Point mutants of a nanobody against a Streptomyces STAS domain-containing protein

Target, a STAS domain-containing protein from Streptomyces: MGSVPRPRTPGKDDHAGVPPQRSRGVLGDQYALENTWVIAAHGDIDMQNLGPLRMALEETAASHPVTVLDTSGVTFADSTFLNLLLRAHQSTSLRIAAPSEPVRRLLEITGADRVLSLYPSVAQAGRD

Starting nanobody, numbered sequentially along the chain: EVQLVESGGGLVQAGGSLRLFCAASGFDFKDTVFAWLRQAPGKRREWVALIIIEGVTFYAKSVKDRFTISRDNAKNTVSLQMNSLKPEDTAIYFCAKFDLSGRSYSDSWGQGTQVTVSS

All structures and outcomes here come from computational prediction, not from an assay.

(1) With isoleucine in place of Ser106 in CDR3, predicted binding to the target stays about level. The serine only grazes target Ile109, and the isoleucine does no more, so the added hydrophobic bulk appears to find nothing to fill. The starting nanobody remains the working design.

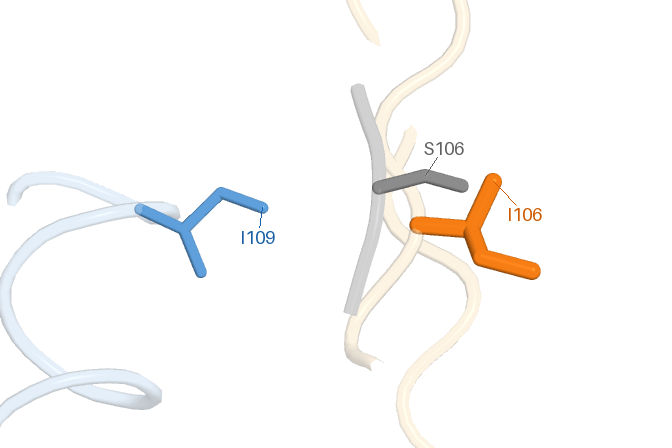
Isoleucine (orange) in place of binder Ser106 (gray), with target Ile109 (blue). These views use one predicted model apiece and draw its polar contacts as dashes; only those that persist from model to model count as bonds in the text.

(2) If the binder carries isoleucine in place of Tyr105 in CDR3, the complex is expected to form about as readily. The tyrosine hydrogen-bonds to the backbone of target Ala77 and lies against target Arg105, Leu106 and Ile109. The mutant cannot be placed reliably, so contacts do not explain why losing the ring is tolerated. The mutation is not kept.

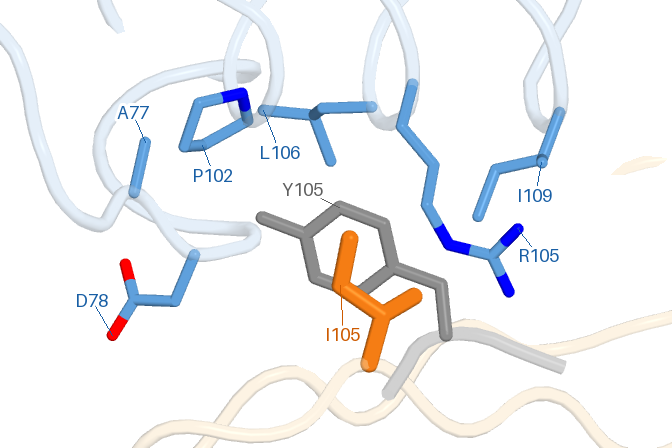
Isoleucine in place of binder Tyr105, with target Ala77, Arg105, Leu106 and Ile109.

(3) The result for serine in place of Glu54 in CDR2 is poorer predicted binding. The glutamate forms a hydrogen bond with target Asn83. Serine may be too short to reach that partner, and it also removes a negative charge near target Arg87, although the mutant's geometry is uncertain. Glu54 stays.

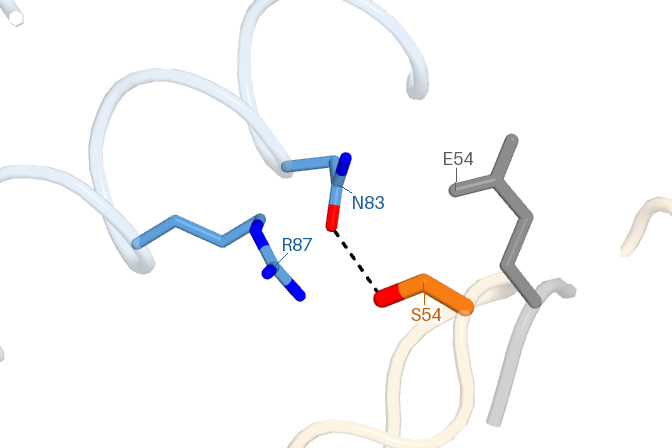
Serine in place of binder Glu54, with target Asn83 and Arg87.

(4) As a result of tryptophan in place of Arg103 in CDR3, predicted affinity falls. The arginine makes a salt bridge with target Asp44 and rests against target Phe76. The position of the tryptophan is unclear, but a neutral ring cannot supply the charge pair, which probably accounts for the loss. Arg103 is retained.

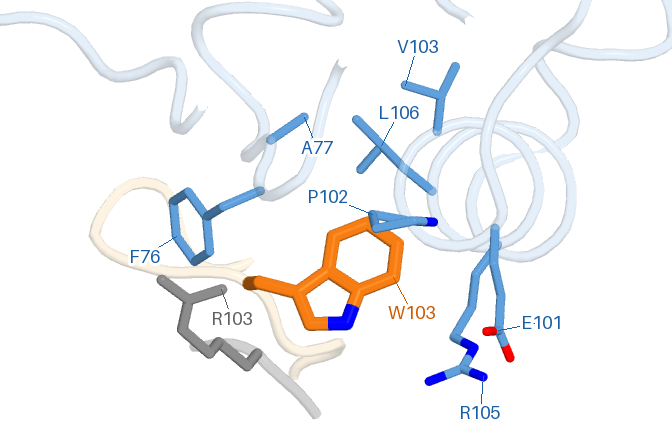
Tryptophan in place of binder Arg103, with target Phe76, Ala77, Pro102 and Arg105.

(5) Given leucine in place of Phe58 in CDR2, modelled binding rises. The phenylalanine contacts target Leu86, His89, Gln90 and Val115; leucine keeps Leu86 and Val115 and exchanges the two polar partners for Ala112. Nearby, binder Leu50 gains contact with target Thr110, and binder Val56 with target Leu86. The smaller side chain may let CDR2 settle closer to these helices. This mutant becomes the working design.

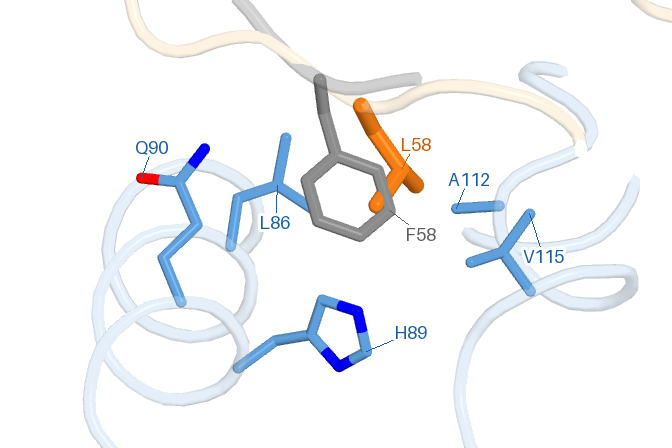
Leucine in place of binder Phe58, with target Leu86, His89, Gln90, Ala112 and Val115.

(6) If CDR2 has leucine in place of Glu54, the complex is predicted to form less readily. In the working design the glutamate only brushes target Asn83 and Arg87, as does the leucine, while binder Leu100 trades its contact with target Thr110 for one with Asp78. Since serine also fares worse here, the negative charge near target Arg87 may matter even without close contact. The mutation is dropped.

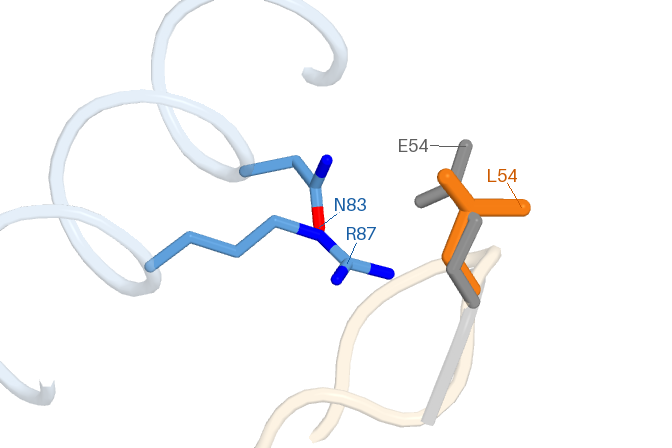
Leucine in place of binder Glu54, with target Asn83 and Arg87.

(7) The outcome for tyrosine in place of Arg103 in CDR3 is weaker computed binding. The arginine now hydrogen-bonds to the backbone of target Thr75, besides pairing with Asp44 and touching Phe76. Tyrosine preserves the Phe76 contact, but loses the backbone bond and offers Asp44 only a hydrogen bond. A neutral donor seems a poor substitute for the salt bridge, and the arginine stays.

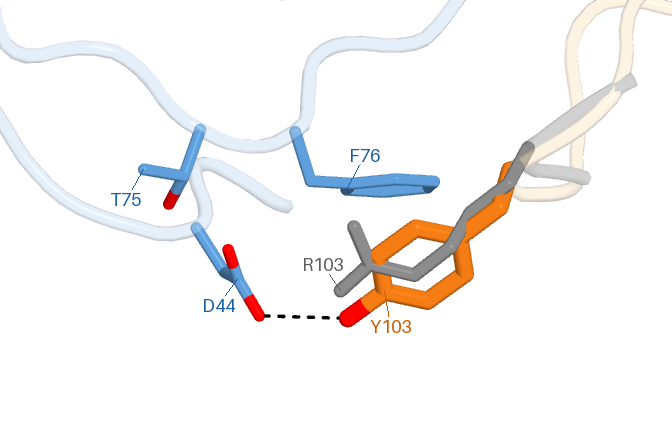
Tyrosine in place of binder Arg103, with target Asp44, Thr75 and Phe76.

(8) With histidine in place of Leu100 in CDR3, much predicted affinity is lost. The leucine sits against target Ser79, Leu106 and Thr110. No dependable arrangement emerges for the mutant, but a flat, polar ring plausibly suits this site less well than an aliphatic side chain does. The working design is unchanged.

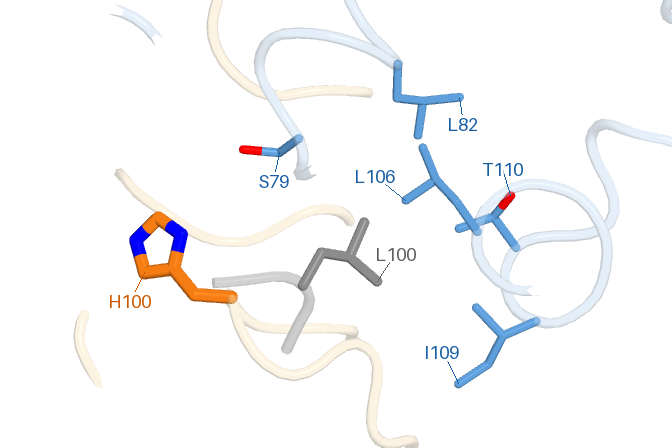
Histidine in place of binder Leu100, overlaid on the working design's pose, with target Ser79, Leu82, Leu106, Ile109 and Thr110.

(9) Predicted binding drops with arginine in place of Ser106 in CDR3. Both side chains make only marginal contact with target Ile109, so the contacts do not explain the result. Isoleucine is tolerated here in the starting nanobody, which suggests that the charge or length of arginine is responsible. Ser106 is kept.

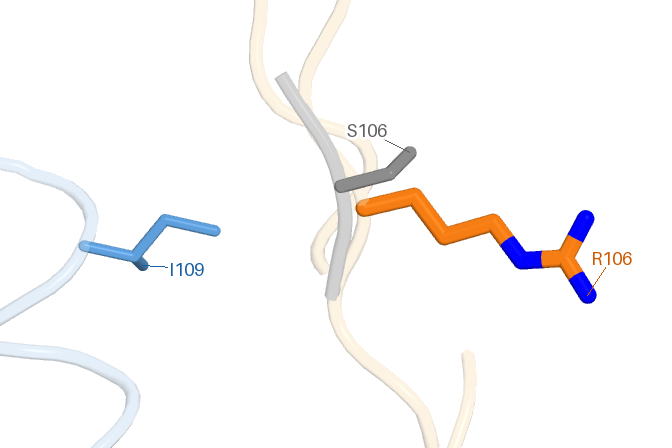
Arginine in place of binder Ser106, with target Ile109.

(10) If CDR3 carries tyrosine in place of Leu100, the complex is expected to form far less readily. Whereas the leucine fits against target Ser79, Leu106 and Thr110, the tyrosine has no well-defined placement. Together with the histidine mutant, this suggests a site with little tolerance for rigid rings bearing polar groups. The mutation is not carried forward.

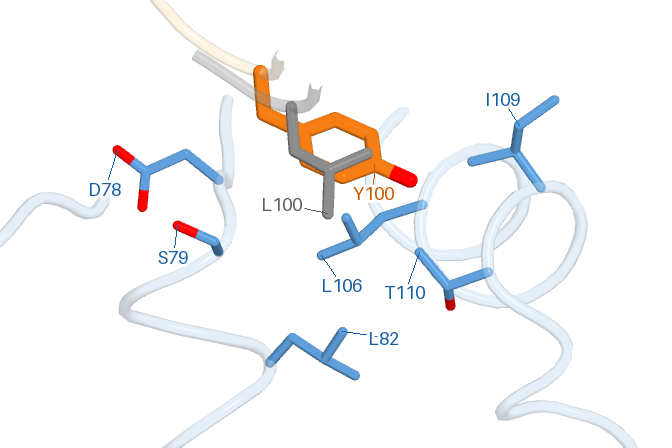
Tyrosine in place of binder Leu100, with target Asp78, Ser79, Leu82, Leu106, Ile109 and Thr110.

(11) The net effect of lysine in place of Arg103 in CDR3 is poorer modelled binding. Although still positive, lysine makes neither the salt bridge to target Asp44 nor the bond to the Thr75 backbone, and it scarcely reaches Phe76. A new contact between binder Leu100 and target Asp78 does not compensate. All three replacements point to a need for arginine's long reach and flat, charged guanidinium group, and Arg103 remains.

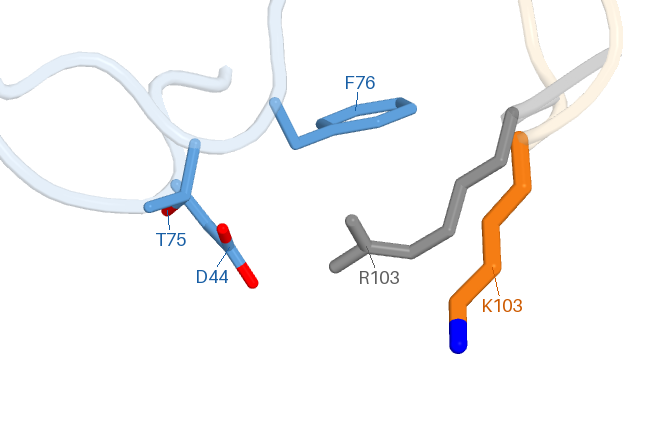
Lysine in place of binder Arg103, with target Asp44, Thr75 and Phe76.

(12) As a result of phenylalanine in place of Leu50 in CDR2, computed affinity falls sharply. The leucine rests against target Thr110. A larger, stiffer side chain may crowd this spot and hold the binder away from the helix, though the mutant's structure is too uncertain to confirm it. Leu50 is retained.

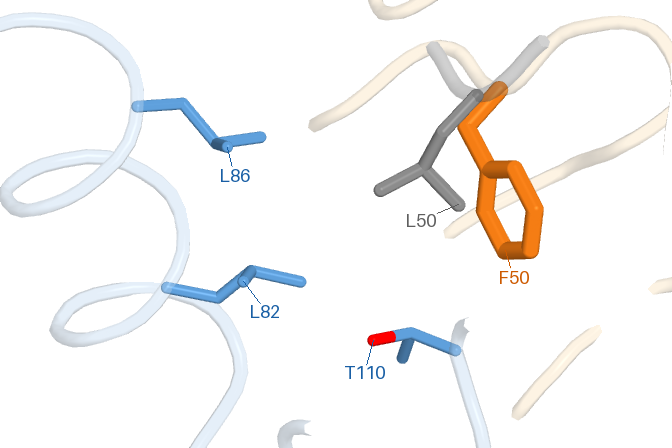
Phenylalanine in place of binder Leu50, with target Leu82, Leu86 and Thr110.

(13) Given arginine in place of Tyr105 in CDR3, predicted binding drops steeply. The tyrosine bonds to the backbone of target Ala77 and covers target Arg105, Leu106 and Ile109; the new side chain cannot be located with confidence. Because isoleucine is tolerated in the starting nanobody, loss of the ring alone is an unlikely cause. More plausibly, a positive charge is unfavorable beside the target's own arginine and two hydrophobic residues. Tyr105 stays.

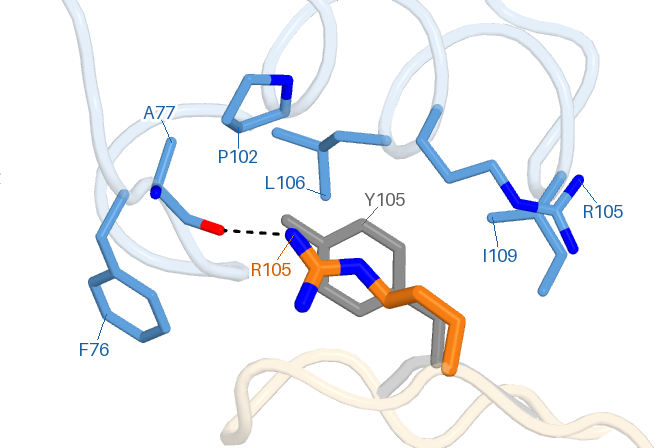
Arginine in place of binder Tyr105, with target Ala77, Arg105, Leu106 and Ile109.

(14) If the binder has isoleucine in place of Phe98 in CDR3, the complex is predicted to form far more readily. Both residues contact target Ile109 and Thr110. Elsewhere, binder Glu54 comes to rest against target Asn83, and the backbone of binder Thr57 loses its hydrogen bond to target Gln90. A compact, branched side chain may fit the helix better, but these contact changes do not account for so large a gain. This mutant becomes the working design.

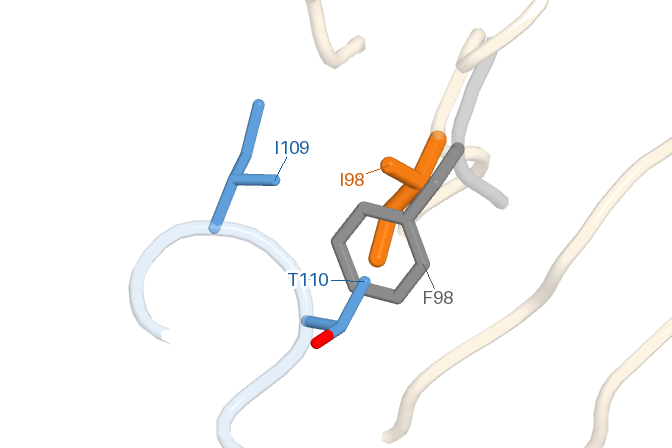
Isoleucine in place of binder Phe98, with target Ile109 and Thr110.

(15) The result for aspartate in place of Ile52 in CDR2 is improved predicted binding. The isoleucine touches target Leu82, Asn83 and Leu86; aspartate gives up Leu82, keeps the other two and adds a hydrogen bond to Asn83. Binder Val33, Ile53 and Leu100 also gain contacts with target Leu82, Ser79 and Asp78, respectively. A short polar side chain probably satisfies the asparagine's amide while letting the surrounding loops draw closer. The mutation is kept.

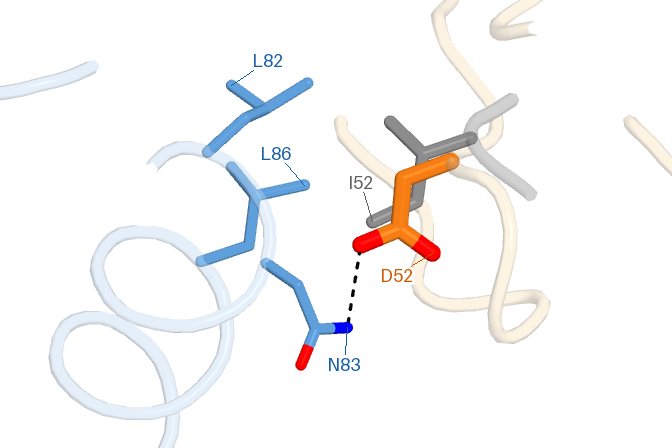
Aspartate in place of binder Ile52, with target Leu82, Asn83 and Leu86.

The best design of the series combines aspartate in place of Ile52, leucine in place of Phe58 and isoleucine in place of Phe98. It is predicted to bind far better than the starting nanobody, and its interface is modelled with confidence.

Final sequence: EVQLVESGGGLVQAGGSLRLFCAASGFDFKDTVFAWLRQAPGKRREWVALIDIEGVTLYAKSVKDRFTISRDNAKNTVSLQMNSLKPEDTAIYFCAKIDLSGRSYSDSWGQGTQVTVSS

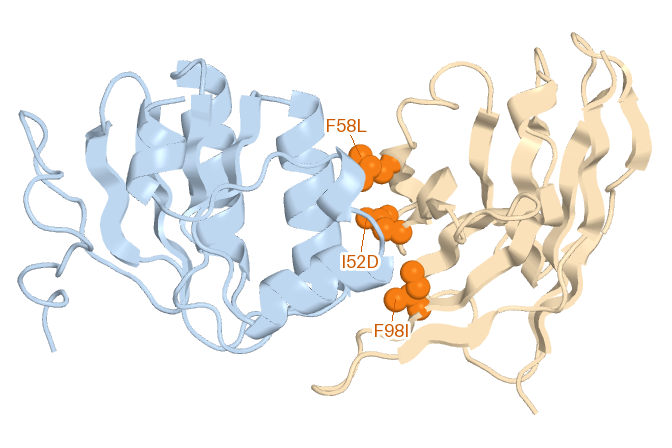
The final complex, with the target in pale blue, the binder in pale orange and the mutated side chains Asp52, Leu58 and Ile98 as orange spheres.

Against this target, the predictions favor medium-sized aliphatic side chains over the helical surface formed by target Leu82, Leu86, Leu106, Ile109, Thr110 and Val115. Binder Leu50, Leu58, Ile98 and Leu100 supply them, and at each position every ring examined fares worse. Aromatic residues still have a place: framework Trp47, which is not varied, bonds to the backbone of target Thr110, and binder Tyr105 to that of target Ala77. Binder position 105 appears to need hydrophobic character more than tyrosine specifically.

Around this core, the favored polar residues are arginine at binder position 103, paired with target Asp44, and aspartate at 52 and glutamate at 54, both beside target Asn83. The predictions disfavor replacing binder Arg103 even with lysine, exchanging Glu54 for a neutral residue, and introducing arginine at binder position 106. The largest predicted penalties come from rings at binder positions 50 and 100 and from arginine at binder position 105.